# Side-chain swaps in a minibinder against a TIGR02646 family protein

The target was a TIGR02646 family protein from Gammaproteobacteria.

Target sequence: MQNGFCVYCESVAIKGNGHIEHFFHKGQKTDGSTPYKHLTFNWTNLFGCCGLSSSNTCGHYKDREGKNGPGQYNANDIIKPDIDDPKLFLNFLDTGVIEVKTGLTPHEQKRAEETLRVLNLALLNGARKTQIDIFKQELKELEELSHSLNDDTLQREIDIIKEKVCTQEYQSAVLGALF

Starting binder: SDFDEERLEDLLRDIESLEEAQRYARNLIAGARALARLYPPSDPIYRALEARIAELERMIASGDPALAARVVEFLEFMMVVAMYMAPPGAPPNR

A model of the two together, with the target as the first chain:
């Protein structure tokens, strides 16, 4: 399902450095209601997420009350990892920045913007850029050899690099920025 | 455990009645069946999931007072399986 990666940012969710994430947060709202309590053990509401309670991104940031969290948001405005394809909403730049795609409907644009804000994903721009730069160098080295390779061999070498990306952190950012 | 112990204790506290524990157990069983379908029936993970499903079904029927604790324990097991024990060729992370 998640191969040991955070569902939101794709960092490694190492044993002891992760938590069970409720997409629809089970806690009480400011009006005293608990609209999502019935989803607490619903499997489609549950994901593995990075970080301990002090983390400033992803599930812990999303659920943090007060000025150190995202403030008010509507959970239905967040891209849901098991049903939504982030590539339909987001561009992953080779700078490590994630931007909202053009051509979205107003509602899709709201969902993309709120997802980036509520999960505080900009905090990871540097971490994503570091991983992108590693694979950018591998592709540059392959390009320098490309004139001594036939097309089938070149494509096979590209696919090997793509497979390697899928075993490591921030794979969506690397694939989106470089492939 | 592989997950935050404080979080697990909060989940247990959030189960406020036997009736609520029974509803949550049924929801979890549905998820466990979906997870089990990723493994062949000969796989130890499939067998462990099916054994735990059967135990929860028995506890629901009897109204076992330990059901809430068992539900939380089973959720932790399912999350370990889903995070770290995906079968070969499983779909990539969504």
């Amino acid at each position: 399902m998640q191969n040991g990666f955070c569902v939101y940012c794709e960092s490694v969710a190492i044993k002891g450095n992760g938590h069970i994430e409720h997409f629809f947060h089970k806690g009480q709202k400011t009006d005293g209601s608990t609209p999502y309590k019935h989803l607490t053990f619903n499997w489609t509401n549950l994901f593995g997420c990075c970080g301990l309670s002090s983390s400033n991104t992803c599930g812990h940031y999303k659920d943090r009350e007060g000025k150190n969290g995202p403030g008010q948001y509507n959970a239905n405005d967040i891209i849901k990892p098991d049903i939504d394809d982030p590539k339909l909403f987001l561009n992953f730049l080779d700078t490590g920045v994630i931007e909202v795609k053009t051509g979205l409907t107003p509602h899709e644009q709201k969902r993309a913007e709120e997802t980036l804000r509520v999960l505080n994903l900009a905090l990871l721009n540097g971490a994503r850029k570091t991983q992108i730069d590693i694979f950018k160098q591998e592709l540059k080295e392959l390009e320098e050899l490309s004139h001594s390779l036939n097309d089938d061999t070149l494509q096979r070498e590209i696919d090997i690099i793509k497979e390697k990306v899928c075993t490591q952190e921030y794979q969506s950012a690397v694939l989106g920025a470089l492939f | 455990s592989d997950f935050d112990e404080e979080r697990l204790e909060d989940l247990l506290r959030d189960i406020e009645s036997l009736e609520e524990a029974q509803r949550y157990a049924r929801n979890l069983i549905a998820g466990a069946r979906a997870l089990a379908r990723l493994y062949p029936p000969s796989d130890p993970i499939y067998r462990a999931l099916e054994a735990r499903i059967a135990e929860l079904e028995r506890m629901i029927a009897s109204g076992d007072p330990a059901l809430a604790a068992r539900v939380v324990e089973f959720l932790e097991f399912m999350m370990v399986v889903a995070m770290y024990m995906a079968p070969p060729g499983a779909p990539p992370n969504r």

Nothing here was measured: all structures and outcomes are computed predictions.

## Candidate 1: G31H, L35Y

The starting binder served as the template, meaning the best design so far. Its Gly31 and Leu35, in helix 2, only grazed target Trp43. The predicted effect of these swaps on affinity was detrimental, so the template stayed.

Both new rings packed against Trp43, but the binder lost a salt bridge and a hydrogen bond to target Lys37, and one contact with Phe41. The added bulk may have displaced helix 2.

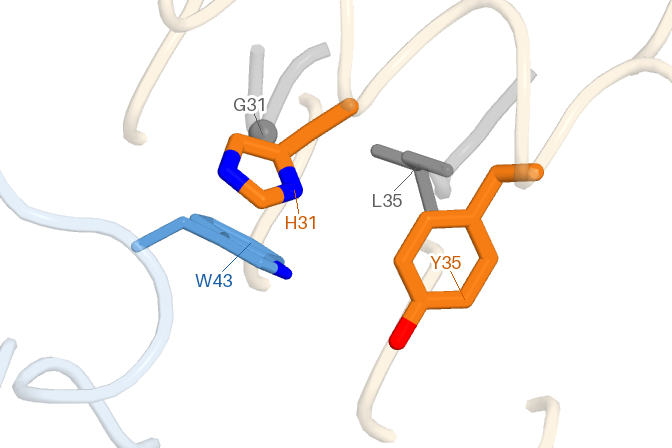
G31H and L35Y beside target Trp43, with old side chains gray, new ones orange and target residues blue. Only one of the repeated predictions is pictured each time, with dashes for its possible hydrogen bonds; only those that persist from model to model count as bonds in the text.

## Candidate 2: D2N, D4H, Y24F, L35T

Binder Asp2 rested on target Lys15, while Asp4 and Leu35 brushed Gly18 and Trp43, respectively. Binder Tyr24 packed against target His38 and Phe41 and hydrogen-bonded to the Lys37 backbone. The variant showed essentially unchanged predicted binding and was not kept.

Binder Asn2 and His4 made only glancing contacts, and Thr35 hydrogen-bonded to Trp43. Phe24 lacked the hydroxyl but lay against target Lys37, His38, Thr40 and Phe41, suggesting that the ring mattered more.

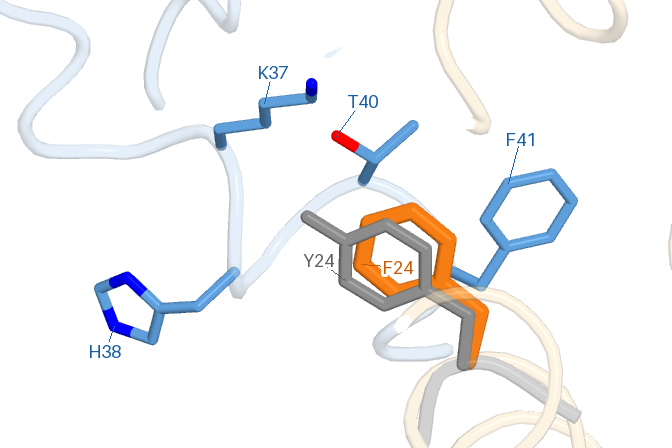
Y24F with target Lys37, His38, Thr40 and Phe41.

## Candidate 3: F3T, D10Y, I15V, N27D

Binder Phe3 lay against target His19 and Ile20, and Ile15 against Phe41. The binder's Asn27 skimmed target His38 and Phe41, while Asp10 had no stable partner. This candidate was predicted to roughly match the template, which stayed.

Binder Thr3 lost contact, Tyr10 took over from Leu11 against target Lys26, and Val15 and Asp27 behaved like their predecessors. Gains and losses may have cancelled.

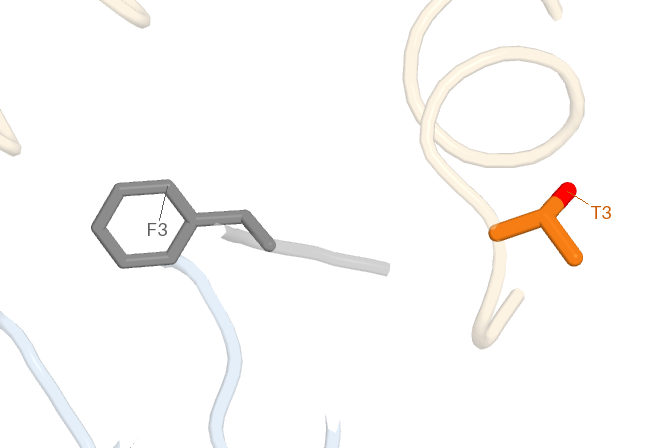
F3T, with the old binder overlaid on the new pose and no target residue near enough to draw.

## Candidate 4: F3L, R7V, L28Q, A82G

Besides Phe3, these swaps replaced binder Arg7, hydrogen-bonded to target Ile20 and His22; Leu28, which grazed Phe41; and Ala82, which touched Trp43 and bonded backbone to backbone with Gln2. With them, the binder was predicted to grip far worse, and they were dropped.

No reliable pose emerged, so contacts could not explain the result. Glycine might have destabilized helix 4, but no swap was isolated.

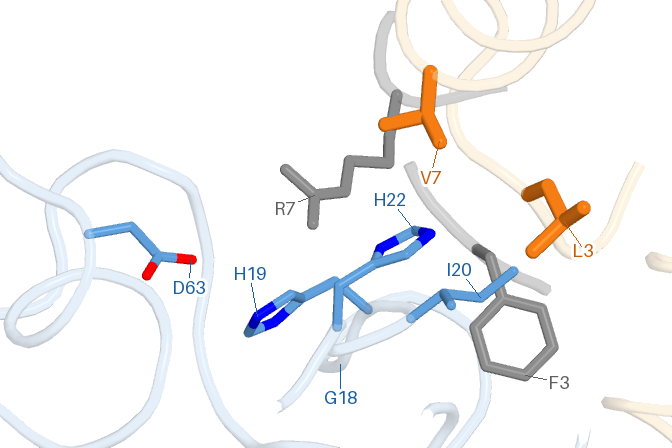
F3L and R7V with target Gly18, His19, Ile20 and His22.

## Candidate 5: I15T

Binder Ile15, in the loop after helix 1, packed against target Phe41. For predicted binding, I15T was inconsequential, and the template stayed.

The smaller, more polar threonine barely reached Phe41, while binder Asp4 gained contacts with target Gly18 and His19. Close packing at position 15 seemed dispensable.

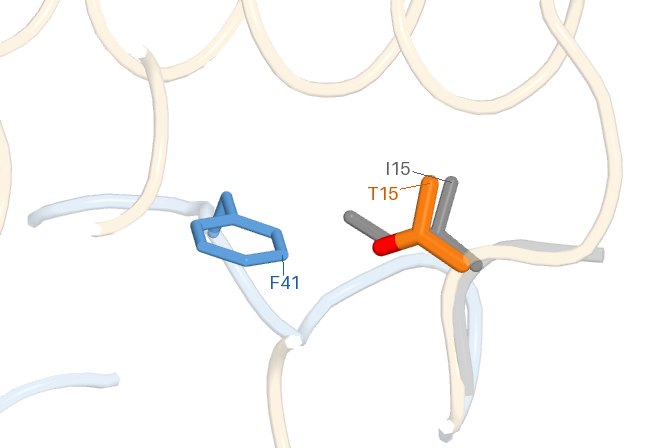
I15T beside target Phe41.

## Candidate 6: E20T, M79Q, Y84F, R94K

Binder Glu20 formed a salt bridge with target Lys37, and Met79 packed against Ile20, Trp43 and Phe47. Binder Tyr84 touched target Gly4 and hydrogen-bonded to the Ala13 backbone, as Arg94 did to that of Asp82. In the prediction, this variant engaged the target far less strongly than the template and was discarded.

The model could not place it confidently. Putting polar glutamine against a hydrophobic patch was one plausible cause, and losing the salt bridge another.

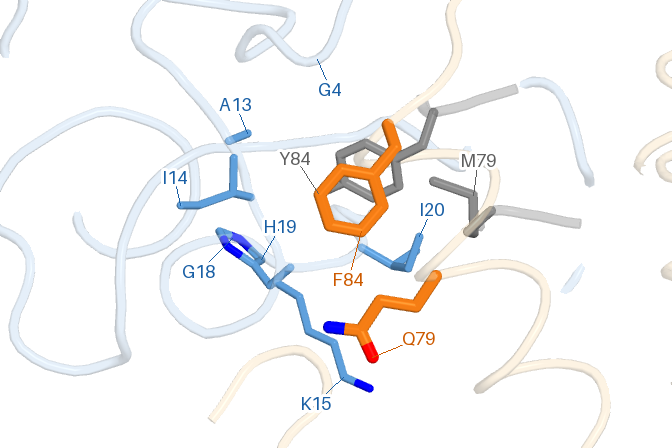
M79Q and Y84F with target residues including Gly4, Ala13 and Ile20.

## Candidate 7: D2L

Binder Asp2, in the N-terminal loop, leaned on target Lys15. The computed effect of D2L on affinity was beneficial, and this candidate became the template.

Leu2 only skimmed target Ile14, Lys15 and Gly16, while binder Tyr24 gained another hydrogen bond to Lys37. A nonpolar side chain may have been cheaper to shield from water, though these light contacts hardly explained the gain.

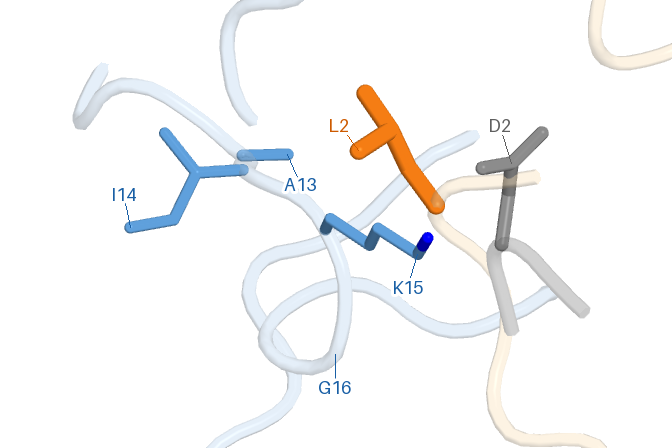
D2L with target Ala13, Ile14, Lys15 and Gly16.

## Candidate 8: A90G

Binder Ala90, in the C-terminal loop, had no lasting target contact. The A90G variant showed reduced predicted binding and was set aside.

Gly90 had none either, and binder Tyr24 lost its extra bond to target Lys37. Glycine may have made the loop more flexible and costlier to order.

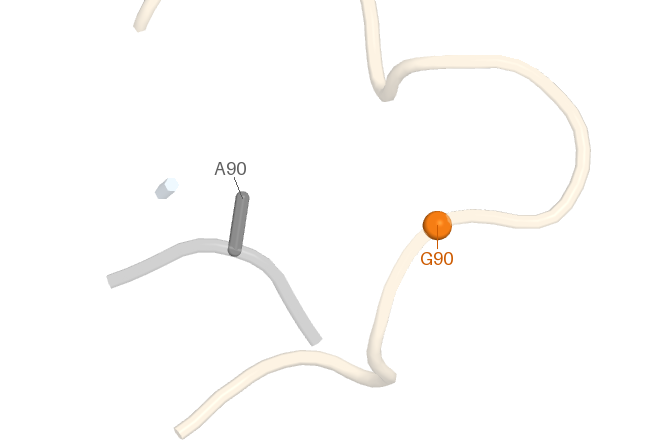
A90G, with the old binder overlaid on the new pose and no target residue within drawing range.

## Candidate 9: Y24V

Binder Tyr24 made hydrogen bonds to target Lys37 and packed against His38 and Phe41. Carrying Y24V, the binder was predicted to underperform the template by a wide margin, so tyrosine stayed.

Val24 reached only Phe41. Binder Asp14 and Glu20 also lost their bonds to Lys37, and Val72 left Phe41. Since phenylalanine had been tolerated in candidate 2, a large ring probably supported this whole patch.

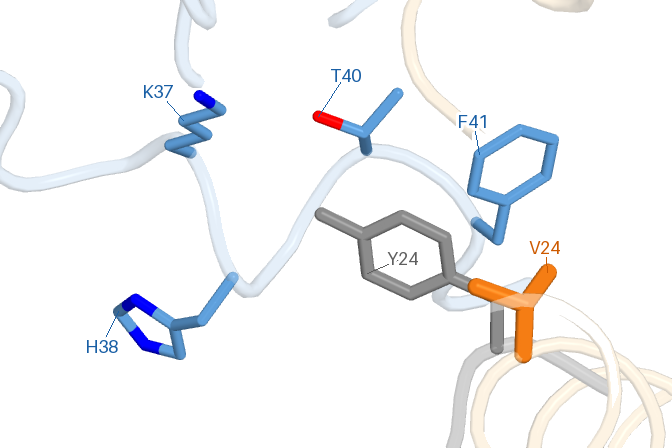
Y24V with target Lys37, His38, Thr40 and Phe41.

## Candidate 10: L11S, D14G, Y24F, M83L

In binder helix 1, Leu11 packed against target Lys26, and Asp14 formed a salt bridge with it. Binder Tyr24 held target Lys37, His38 and Phe41, while Met83 lay on Gly4 and Gly48. With these swaps, the modelled grip was far worse, and the template stayed.

Binder Ser11 made only faint contacts and Gly14 could not form the salt bridge. Phe24 still packed, and Leu83 still touched target Gly48. Losing both holds on Lys26 was a likely, though unisolated, cause.

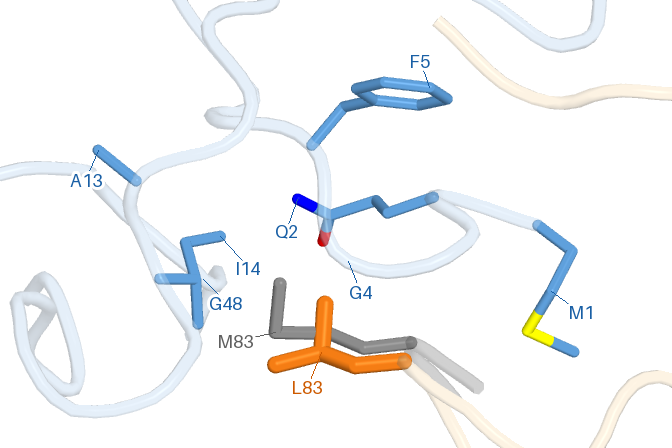
M83L with target residues including Gln2, Gly4 and Gly48.

## Candidate 11: A82K, A86F

Binder Ala82, in helix 4, touched target Trp43, and Ala86, in the following loop, grazed Met1. For predicted binding the pair was beneficial, and both entered the template.

Binder Lys82 kept the Trp43 contact and hydrogen-bonded to the target's Leu46 backbone, while Phe86 packed against Gln2. Longer side chains apparently reached surface that alanine could not, though either swap could have been responsible.

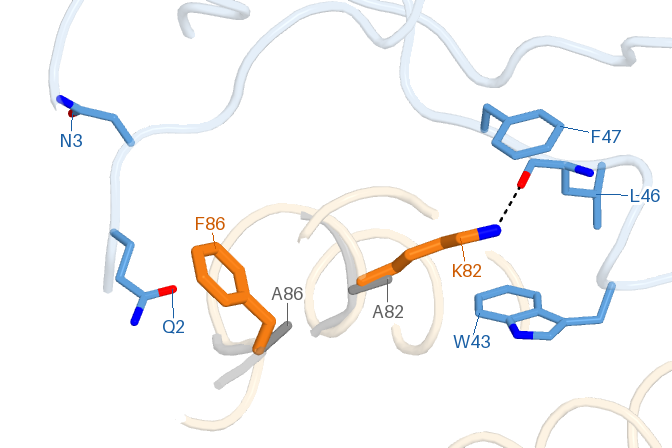
A82K and A86F with target Gln2, Asn3, Trp43, Leu46 and Phe47.

## Candidate 12: K82E, F86A

These swaps replaced binder Lys82, which held target Trp43 and Leu46, and Phe86, which rested on Gln2. The variant was predicted to engage the target less strongly than the template and was dropped.

Binder Glu82 still touched Trp43 but lost the Leu46 bond, and Ala86 made only slight contacts. Glutamate cannot donate a side-chain hydrogen bond to a backbone carbonyl, but losing the phenyl ring may also have mattered.

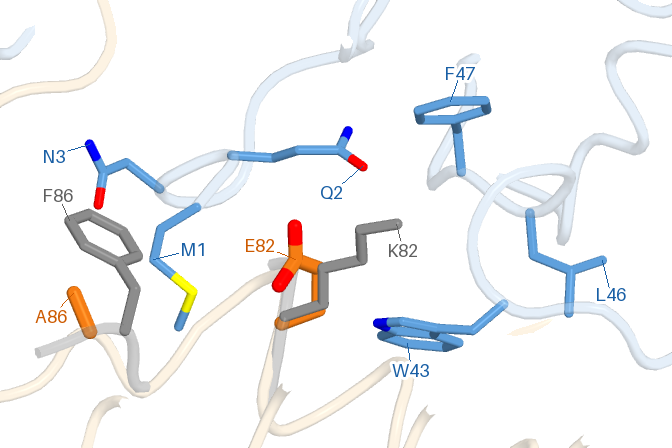
K82E and F86A with target residues including Gln2, Trp43 and Leu46.

## Candidate 13: S1Q

Binder Ser1, at the N-terminus, brushed target Lys15. The predicted effect of S1Q on affinity was detrimental, leaving the template unchanged.

Gln1 brushed the same residue. Elsewhere, binder Tyr84 lost a bond to target Gln2, and Asn93 lost contact with Phe5 and Val7. Nothing local explained these changes.

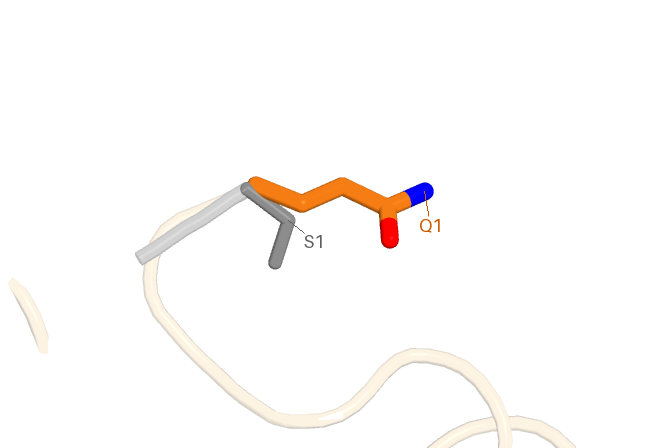
S1Q, with no target residue close enough to draw.

## Candidate 14: R7G, N27D, V71I, K82L

Binder Arg7 and Asn27 touched the target only lightly in this template. Binder Val71 packed against target Phe41, and Lys82 held Trp43 and Leu46. The variant showed about the same predicted binding and was not adopted.

Binder Gly7 lost contact, Asp27 remained peripheral and Ile71 stayed on Phe41. Leu82 kept Trp43 without the Leu46 bond, while binder Asp10 gained a salt bridge to target Lys26. Neither Arg7 nor a positive charge at position 82 appeared essential.

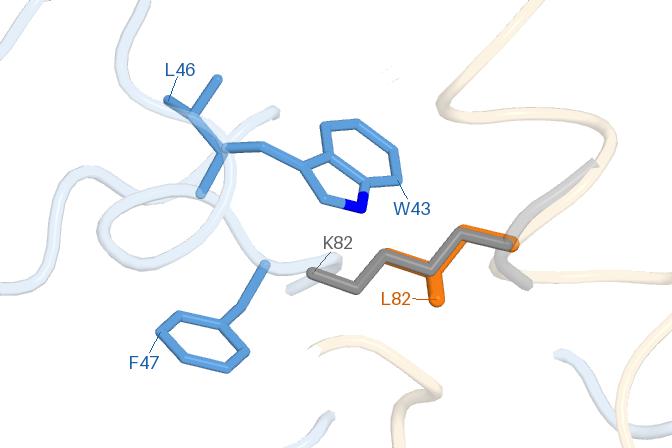
K82L with target Trp43, Leu46 and Phe47.

## Candidate 15: S1Q, V71I, K82Q, G89W

Binder Ser1 grazed target Lys15, Val71 sat on Phe41, Lys82 held Trp43 and Leu46, and Gly89 had no consistent partner. This candidate was predicted to outperform the template and replaced it.

Binder Trp89 hydrogen-bonded to the backbone of target Val7 and Tyr8 and packed against Tyr8, Glu10, Ile79, Pro81 and Pro86. Binder Gln82 bonded to the target's Leu46 and Gly48 backbone, Gln1 bonded to Gly16, and Ile71 kept Phe41. Tryptophan, offering a broad surface and a hydrogen-bond donor, was a plausible main contributor, especially as S1Q alone had fared worse, but it was never tested separately.

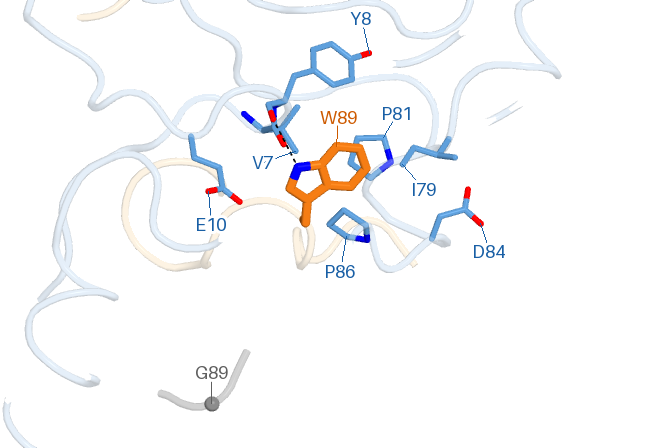
G89W with target residues including Val7, Tyr8, Glu10, Ile79, Pro81 and Pro86, the old binder overlaid on the new pose.

## Candidate 16: D14S, M79V, Y84A, N93F

Binder Asp14 paired with target Lys26, Met79 covered Ile20, Trp43, Leu46 and Phe47, and Tyr84 lay on Asn3 and Gly4. Binder Asn93 hydrogen-bonded to the backbone of target Trp43 and Leu46. With these swaps, the binder was expected to grip far worse, and they were rejected.

Binder Ser14 lost the salt bridge, Val79 reached only Ile20, Ala84 barely met the target, and Phe93 packed against Trp43 without the hydrogen bonds. Several anchors weakened together, so none could be singled out.

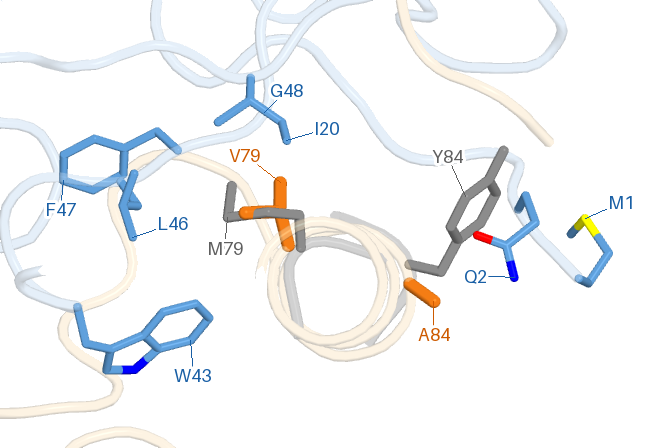
M79V and Y84A with target residues including Met1, Ile20, Trp43, Leu46 and Phe47.

## The best design

Candidate 15 was the best overall, carrying S1Q, D2L, V71I, A82Q, A86F and G89W relative to the start. It was predicted to bind far better than the starting binder, with a confidently modelled interface.

Final binder: QLFDEERLEDLLRDIESLEEAQRYARNLIAGARALARLYPPSDPIYRALEARIAELERMIASGDPALAARIVEFLEFMMVVQMYMFPPWAPPNR

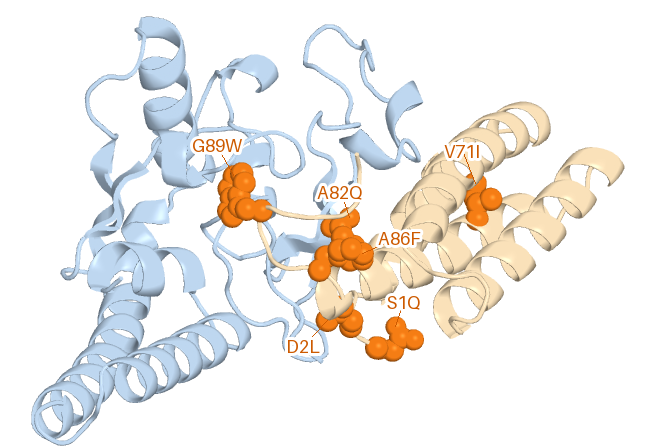
The final complex, with the target pale blue, the binder pale orange and side chains that differ from the start as orange spheres.

## What this target wants from a binder

The predictions favored hydrophobic side chains at binder positions 71, 72, 75, 78 and 79, covering target Ile20, Phe41, Trp43, Leu46 and Phe47. They favored an aromatic ring at 24 against target His38 and Phe41, with acidic residues at 14 and 20 facing Lys26 and Lys37.

The best-predicted combination also placed leucine at binder position 2, a hydrogen-bond donor at 82 and large rings at 86 and 89, while retaining Asn93 against the target backbone. Only the leucine was isolated as a gain.

The predictions disfavored valine at binder position 24, glycine at 90 and paired bulky rings at 31 and 35. Every candidate that replaced binder Asp14 or Met79 fared far worse, although always with other swaps present. Positions 15 and 27 appeared more forgiving.